The target is a cupin domain-containing protein from Actinomycetes, possibly just one domain of it. The site consists mostly of strand residues, with a few from neighbouring loops, and the binder is an antibody Fv.

Target sequence: MDLGVWEMTEGGMYDTEADEVFVVLSGRATVQFLSPGGSVESVQELGPHTLMRLTAGTRTRWDVTQTLRKIYLTAPGG

Starting Fv: VH: EVQLVQSGAEVKKPGSSVKVSCKASGYTFTRYAMHWVRQAPGQGLEWIGYIKPSIGYTKYAQKFQGRVTLTSDKSTSTAYMELSSLRSEDTAVYYCARLQKGHDLMDVWGQGTTVTVSS VL: DIQMTQSPSSLSASVGDRVTITCRASEHVKSYLSWYQQKPGKVPKLLIYNTKKLQEGVPSRFSGSGSGTDFTLTISSLQPEDVATYYCQHGDADSYTFGQGTRLEIK

Co-folded model of the target and the binder:
Amino acid sequence: MDLGVWEMTEGGMYDTEADEVFVVLSGRATVQFLSPGGSVESVQELGPHTLMRLTAGTRTRWDVTQTLRKIYLTAPGG
Amino acid sequence: EVQLVQSGAEVKKPGSSVKVSCKASGYTFTRYAMHWVRQAPGQGLEWIGYIKPSIGYTKYAQKFQGRVTLTSDKSTSTAYMELSSLRSEDTAVYYCARLQKGHDLMDVWGQGTTVTVSS
Amino acid sequence: DIQMTQSPSSLSASVGDRVTITCRASEHVKSYLSWYQQKPGKVPKLLIYNTKKLQEGVPSRFSGSGSGTDFTLTISSLQPEDVATYYCQHGDADSYTFGQGTRLEIK
């Protein structure tokens, strides 16, 4: 199990996720969960104290409006 | 200081393969994707693909699909690009470049590895 | 895949001139666009990210703008050290594309 802190500055990116659980320490963002075809399946707002799980292989779009910091837990190597 | 140091120049014959290394230092290797970009003599920059070392996920440009393999070794913080079935048009400088988090762009570049394919 | 077309392919300008380089995307850009500078014999260097944000250490004479399919890089007062080839770049996690480059020289 790997533990760490991750930071993302204002802006956005697409990503393909690993298996992860995280809690947001500070900042503001949204995460869109995307279908294989690229359509938005759901949206999650992120702010302090948000606890979330990400599933490996999930396509996401992150849009950060205030620098996001999170503590994450993931499988070794991921 | 963040650095990407690549292996030395290669001279190869058509039909062979080349494996270029890119050793990372000064940052947590598994937190960033590693991209590969090439530049043929007198030409522009051409994206090859990327690897996410944390999960081993790779994505390749369509042009290179089936000929390129990207790998990494987390214990040595080193990324590798292997290109097979080399042809003369693969003669180029090959760069590794780190993706800057949150912006989908390449903020640190290796020094480049010249690969020459000639008969 | 989005194709990025730069214009002009090359240009010469005098020190102090205002220089504008354009980048046109084949479809609407929904992610970030960036600009890179490559001086002769050197590796590429990031100048501008997120369309208009200057990378740390980049002189303020460089600026970026645009949206949708049309983007520009502007050098407000050209300096001798700005001789380089400039590339725009788009990426969306599935595909990354550079423009073909614009070579800038001093008259």
């Amino acid at each position: 199990m790997d533990l760490g802190v991750w930071e993302m500055t204002e802006g956005g990116m697409y990503d393909t996720e690993a298996d992860e659980v995280f809690v947001v320490l500070s900042g503001r963002a949204t995460v869109q969960f995307l279908s294989p075809g690229g359509s938005v399946e759901s949206v999650q707002e992120l702010g302090p104290h948000t606890l979330m799980r990400l599933t490996a292989g999930t396509r996401t779009r992150w849009d950060v409006t205030q620098t996001l910091r999170k503590i994450y837990l993931t499988a070794p190597g991921g | 200081e963040v650095q990407l140091v690549q292996s030395g120049a290669e001279v190869k014959k058509p039909g062979s393969s080349v494996k270029v290394s890119c050793k990372a230092s000064g940052y947590t290797f598994t937190r960033y994707a590693m991209h590969w970009v090439r530049q043929a003599p007198g030409q522009g920059l051409e994206w090859i693909g990327y690897i996410k070392p944390s999960i081993g996920y790779t994505k390749y440009a369509q042009k290179f699909q089936g000929r390129v393999t990207l790998t990494s070794d987390k214990s040595t913080s080193t990324a590798y690009m292997e290109l097979s079935s080399l042809r003369s048009e693969d003669t180029a400088v090959y760069y590794c470049a780190r993706l800057q988090k949150g912006h989908d762009l390449m903020d640190v570049w290796g020094q480049g590895t010249t690969v020459t394919v000639s008969s | 895949d989005i194709q990025m077309t730069q214009s002009p392919s090359s240009l010469s300008a005098s020190v102090g001139d205002r220089v504008t380089i354009t980048c046109r995307a084949s479809e609407h850009v929904k992610s970030y666009l960036s600009w890179y500078q490559q001086k002769p014999g050197k590796v590429p260097k990031l100048l501008i990210y997120n369309t208009k944000k200057l990378q740390e250490g980049v002189p303020s004479r460089f600026s970026g703008s645009g949206s949708g399919t049309d983007f520009t890089l502007t050098i407000s007062s050209l300096q001798p050290e700005d001789v380089a080839t400039y590339y725009c770049q788009h990426g969306d996690a599935d595909s990354y594309t550079f423009g073909q480059g614009t070579r800038l020289e001093i008259k």

Antibody residues carry the prefix H: (heavy) or L: (light) and are numbered sequentially along each chain; unprefixed residues belong to the target. Each mutant was compared with the parent sequence, the best design up to that point. All structures and effects on binding came from prediction, so they are presumably sensible estimates, but none was measured.

The first mutant, H:Lys52→Leu/L:Tyr32→Phe, had weaker predicted binding. In CDR-H2, H:Lys52 had formed a salt bridge with Asp15, while L:Tyr32 in CDR-L1 lay against Gly11 and Gly12. The mutant could not be placed reliably. Leucine cannot pair with a carboxylate, a plausible cost, although the missing tyrosine hydroxyl may also have mattered.

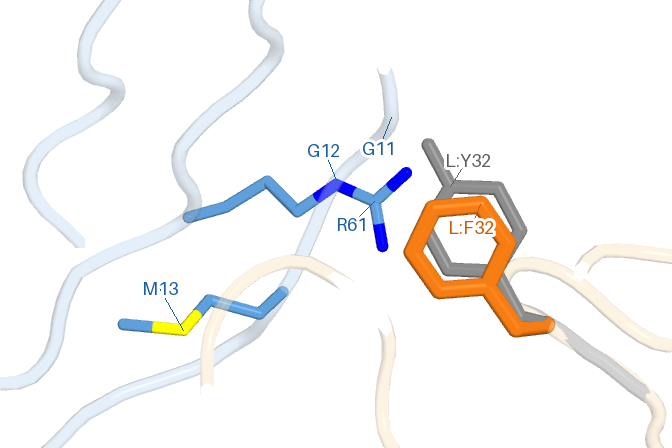
L:Tyr32→Phe overlaid on the earlier pose near Gly11, Gly12, Met13 and Arg61, with the old side chain gray, the new one orange and target residues blue. Throughout, dashed lines are the polar contacts of just the one model drawn; the description keeps to bonds found in a majority of the models.

For H:Tyr57→Trp/H:Gly102→Asn, the predicted effect was negative. H:Tyr57 in CDR-H2 had rested on Thr16, and H:Gly102 in CDR-H3 only grazed Met8 and Met13. Both edits added bulk, perhaps too much, but no dependable pose emerged to show where.

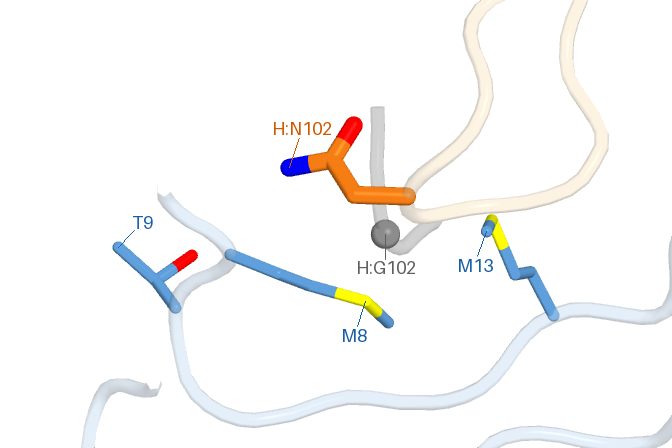
H:Gly102→Asn beside Met8, Thr9 and Met13.

H:Ser54→Asp/L:Lys53→Asn weakened predicted binding and left the binding mode uncertain. H:Ser54 in CDR-H2 had sat against Gly78, which offers an acid no positive side chain. The CDR-L2 edit removed a positive charge that had been just within reach of Glu10. Either could have been responsible.

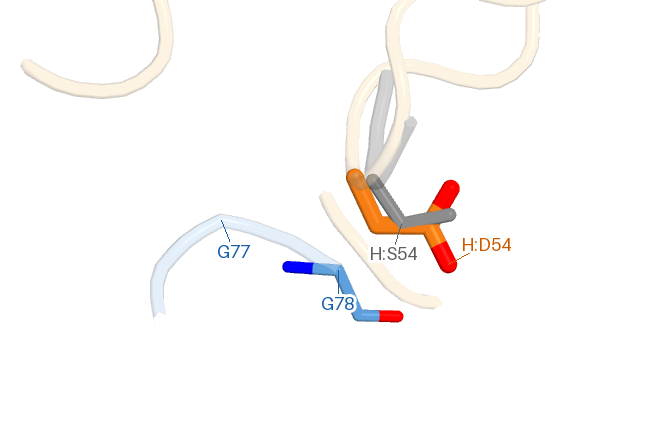
H:Ser54→Asp overlaid on the earlier pose near Gly77 and Gly78.

The predicted effect of H:Lys101→Ile/H:His103→Gly, both in CDR-H3, was negative. The lysine had lain against Trp6 and the histidine had hydrogen-bonded to Thr9. No convincing complex was found, possibly because the loop had traded a long, flexible side chain for a branched one and given up a polar anchor.

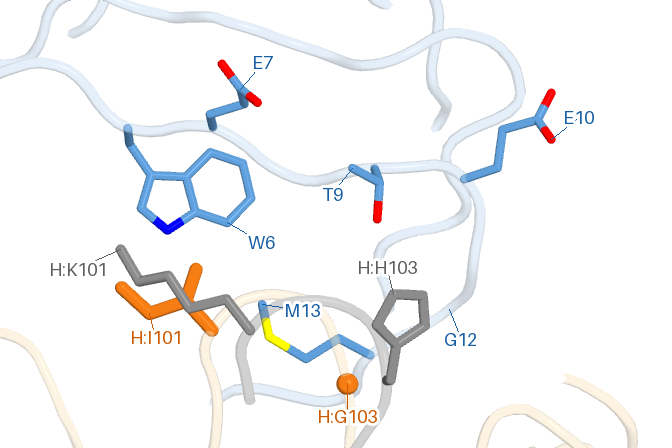
H:Lys101→Ile/H:His103→Gly with Trp6, Glu7, Thr9, Glu10, Gly12 and Met13.

On its own, H:Ser54→Val gave weaker predicted binding. With serine's contact to Gly78 replaced by no clear pose at all, I would infer that this spot suits a small, polar residue better than a branched hydrophobic one.

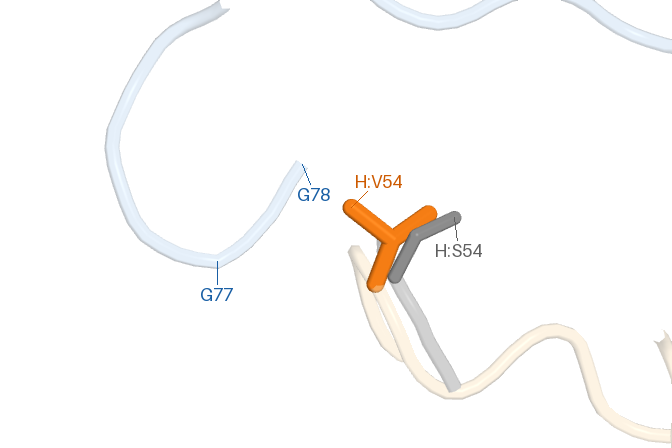
H:Ser54→Val overlaid on the earlier pose beside Gly77 and Gly78.

With H:Gly102→Glu/H:His103→Leu, the predicted effect was negative, and the Fv's position was poorly defined. Leucine could not reproduce the histidine's hydrogen bond to Thr9, and glutamate put bulk and charge where glycine had skimmed Met8 and Met13. Their contributions could not be separated.

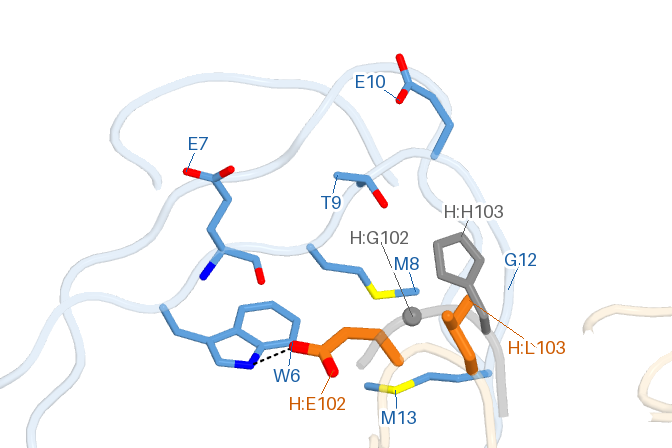
H:Gly102→Glu/H:His103→Leu alongside the target stretch from Trp6 to Met13.

L:Ala93→His strengthened predicted binding. In CDR-L3, alanine had simply touched Tyr14; histidine packed against Met13 and hydrogen-bonded to the Tyr14 backbone, as a polar ring can and a methyl group cannot. Elsewhere, H:Ile55 met Thr16, and H:Lys101 gained a backbone hydrogen bond with Trp6 and a salt bridge to Asp15. This mutant became the parent sequence.

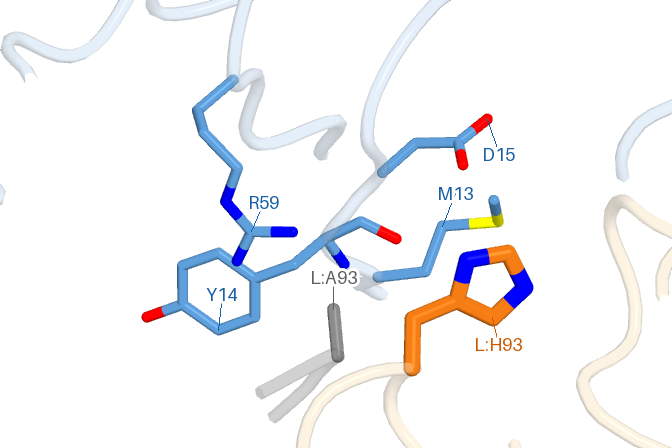
L:Ala93→His with Met13, Tyr14, Asp15 and Arg59.

H:Tyr32→Met had a strongly negative predicted effect. This CDR-H1 tyrosine had made no persistent target contact, so the contacts did not explain why the mutant lacked a trustworthy pose. The ring may have helped support the surrounding loops.

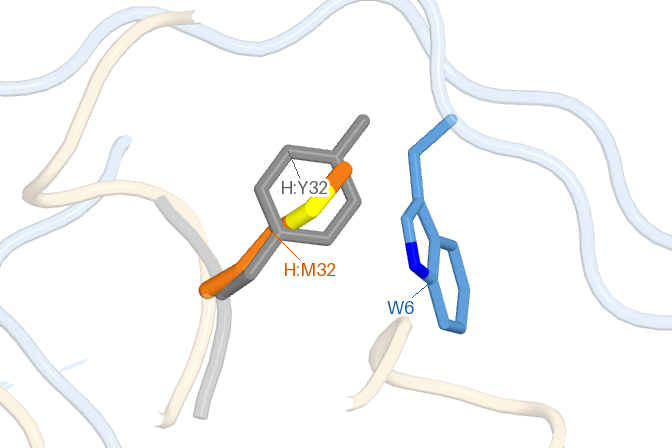
H:Tyr32→Met near Trp6.

Predicted binding was much stronger with H:Lys101→Tyr/H:Asp104→Asn. Tyrosine kept the packing on Trp6 and Met13 and made a backbone hydrogen bond with Thr9, but gave up lysine's bond with Trp6 and its salt bridges to Asp15 and Glu17. Further along CDR-H3, the aspartate had made no lasting contact, whereas asparagine touched Met13 and hydrogen-bonded to the Gly12 backbone. Its amide can donate hydrogen bonds and brings no negative charge to this acidic region, which may have helped. L:Tyr32 also gained a hydrogen bond to Asp63. Both edits were carried forward.

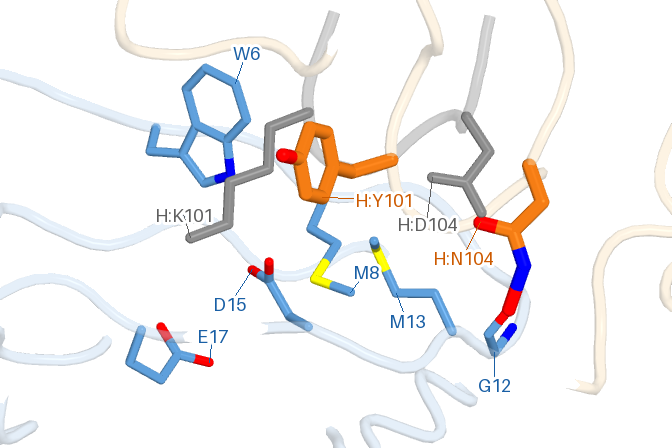
H:Lys101→Tyr/H:Asp104→Asn among Trp6, Met8, Gly12, Met13, Asp15 and Glu17.

H:Tyr32→His/L:Lys30→Glu made predicted binding much weaker. In CDR-L1, glutamate turned a like-charge encounter with Arg61 into a salt bridge. However, H:Tyr32 had by now settled against Trp6, and histidine lost that contact. H:Arg31 also left Trp6, and H:Gly102 and H:Asn104 lost their bonds to the Gly12 backbone. One attractive charge pair apparently could not offset the wider loosening.

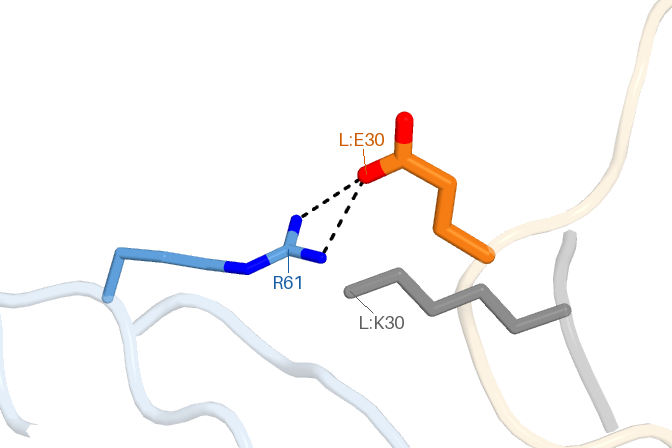
L:Lys30→Glu beside Arg61, with the old binder overlaid on the new pose.

The predicted effect of H:Tyr57→Leu/H:Tyr101→Lys was strongly positive. Leucine covered Thr16 as tyrosine had, with a smaller side chain. The restored lysine still packed on Trp6 and recovered both the backbone hydrogen bond there and the Asp15 salt bridge; its long aliphatic stem and charged tip seem well matched to those neighbours. H:His103 gained packing on Met8 and Gly11, although H:Arg31 and H:Tyr32 left Trp6. The pair entered the parent sequence together.

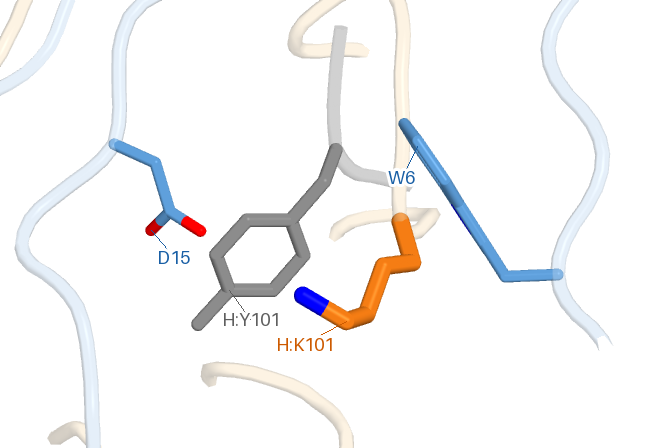
H:Tyr101→Lys with Trp6 and Asp15, the old binder overlaid on the new pose.

H:Asn104→Leu sharply weakened predicted binding. In this parent, asparagine packed against Met13 and Tyr14 and hydrogen-bonded to the Tyr14 backbone. Leucine, similar in size but nonpolar, kept only the Met13 contact, and H:Lys101 lost its hydrogen bond with Trp6. The amide probably helped hold CDR-H3 in register along the target strand.

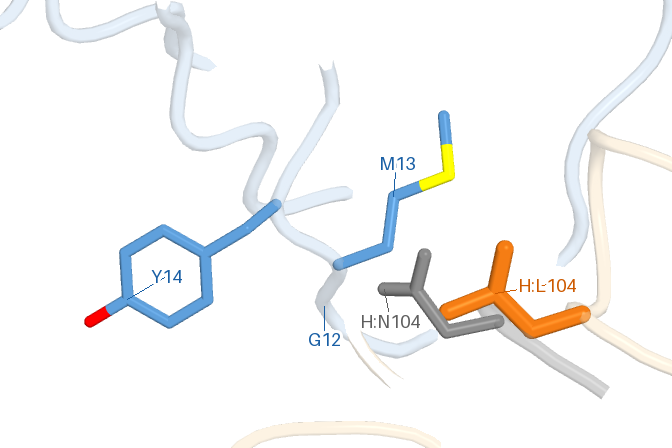
H:Asn104→Leu against Gly12, Met13 and Tyr14.

For H:Asn104→Arg/L:Asp94→Thr, predicted binding was far weaker, and no credible arrangement was obtained. Arginine may have been too long for asparagine's place beside Met13 and Tyr14, while threonine removed the charge behind CDR-L3's salt bridge to Arg59.

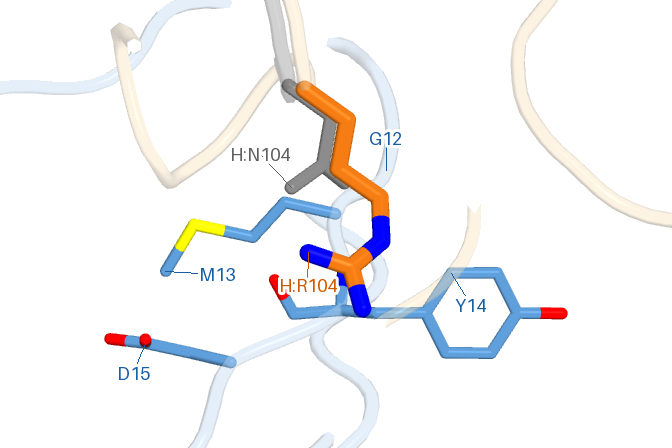
H:Asn104→Arg overlaid on the earlier pose near Gly12, Met13, Tyr14 and Asp15.

H:Thr30→Ser/H:Lys101→Tyr had a negative predicted effect. In CDR-H1, serine preserved threonine's packing and hydrogen bond to the Gly77 backbone. Tyrosine stayed on Trp6 but lost the hydrogen bond and the Asp15 salt bridge, making it the likelier cause. That suggests the earlier gain with H:Tyr101 owed more to the accompanying H:Asn104, though neither edit was tested alone.

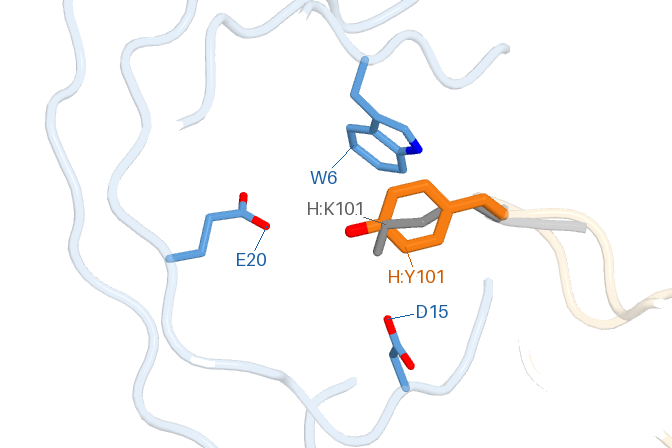
H:Lys101→Tyr with Trp6, Asp15 and Glu20.

Predicted binding became much weaker with H:Ile55→Leu/H:Gly102→Leu, and the pose was unresolved. H:Ile55 in CDR-H2 had packed on Ala18, and H:Gly102 had brushed Trp6, Met8 and Met13. Every replacement of this glycine had accompanied a predicted loss, hinting at limited room or a need for backbone flexibility, but always alongside a second edit.

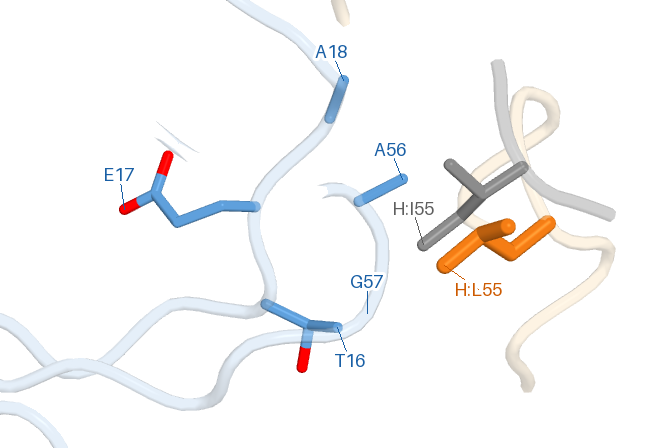
H:Ile55→Leu near Thr16, Glu17, Ala18, Ala56 and Gly57.

With H:Tyr32→His/L:Thr51→Ser, the predicted effect was positive. Neither the CDR-H1 nor the CDR-L2 position touched the target consistently, before or after, so any benefit was presumably indirect. H:His103 gained a main-chain hydrogen bond with Gly12 and framework L:Tyr49 bonded to Thr9, while L:Tyr32 left Arg61 and L:Lys53 lost its bond to the Glu10 backbone. Unlike in the earlier histidine mutant, H:Tyr32 had no Trp6 contact to lose. Both edits were kept.

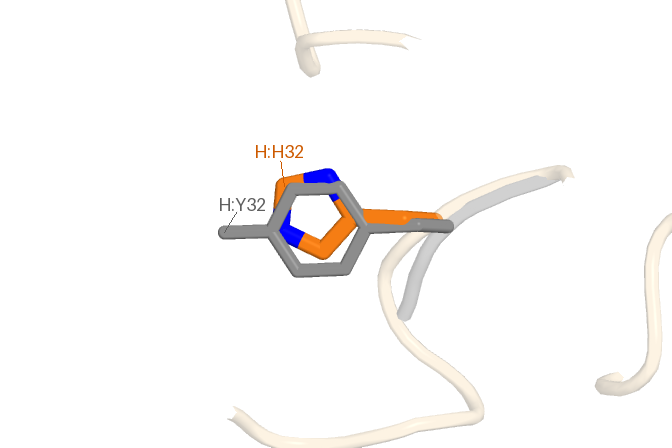
H:Tyr32→His, with no target residue close enough to be drawn.

H:Asn104→Asp/L:Tyr32→Asp had a large negative predicted effect. H:Asp104 retained the Met13 contact and the Tyr14 backbone bond but no longer packed on Tyr14. L:Asp32 formed a salt bridge to Arg61, at the price of tyrosine's packing on Gly12 and Tyr14 and its hydrogen bond to Asp63. Lost packing and added negative charge near an acidic surface probably outweighed the new pairing.

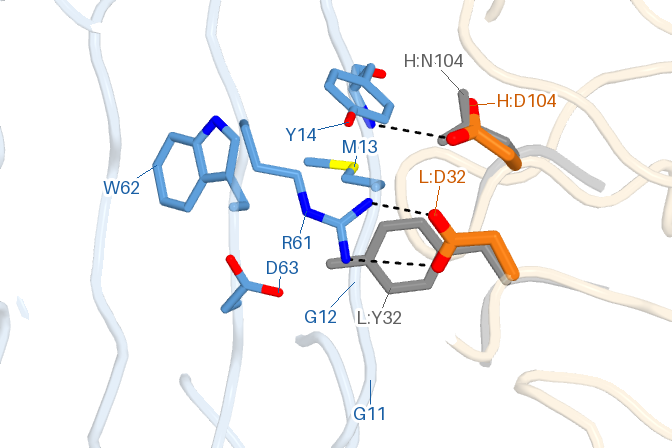
L:Tyr32→Asp/H:Asn104→Asp with Gly11 to Tyr14 and Arg61 to Asp63.

The best design overall therefore carried H:Tyr32→His/H:Tyr57→Leu/H:Asp104→Asn/L:Thr51→Ser/L:Ala93→His. Its predicted binding was far stronger than that of the starting Fv, and its interface was modelled with confidence.

Final Fv: VH: EVQLVQSGAEVKKPGSSVKVSCKASGYTFTRHAMHWVRQAPGQGLEWIGYIKPSIGLTKYAQKFQGRVTLTSDKSTSTAYMELSSLRSEDTAVYYCARLQKGHNLMDVWGQGTTVTVSS VL: DIQMTQSPSSLSASVGDRVTITCRASEHVKSYLSWYQQKPGKVPKLLIYNSKKLQEGVPSRFSGSGSGTDFTLTISSLQPEDVATYYCQHGDHDSYTFGQGTRLEIK

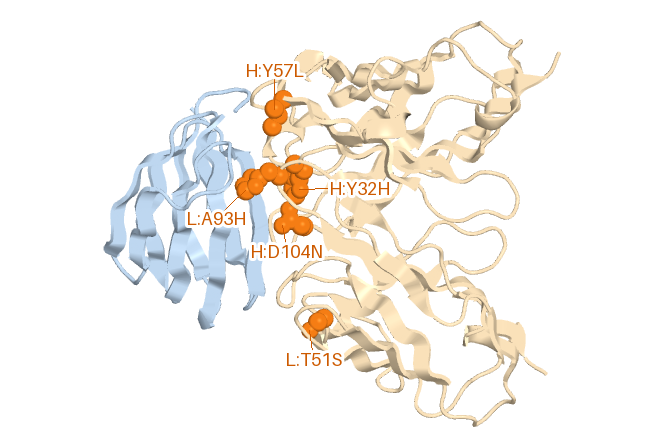
The final complex, with the target pale blue, the binder pale orange and side chains that differ from the start as orange spheres.

For this target, the predictions favored a binder that follows the stretch from Trp6 to Thr16, combining packing with hydrogen bonds to its backbone. CDR-H3 carried much of this, with H:Lys101 spanning Trp6 and Asp15, H:His103 engaging Thr9 and Gly12, and the neutral amide of H:Asn104 at Met13 and Tyr14. The polar ring of L:His93, the only edit to strengthen predicted binding on its own, finally bonded to the backbones of Asp15 and Thr60, while aromatic L:Tyr32 covered Gly12 and Tyr14 and reached Asp63.

Around that core, the favored design kept H:Ser54 small and polar at Gly78, placed aliphatic H:Ile55 and H:Leu57 on Thr16, and paired H:Arg31 with Glu20, H:Lys52 with Asp15, L:Lys53 with Glu10 and L:Asp94 with Arg59. The predictions argued against leucine at H:104, valine at H:54 and methionine at H:32. Less directly, since those edits came in pairs, they discouraged charge at H:104, a side chain at H:102, and gaining a salt bridge to Arg61 at the expense of existing packing and backbone bonds.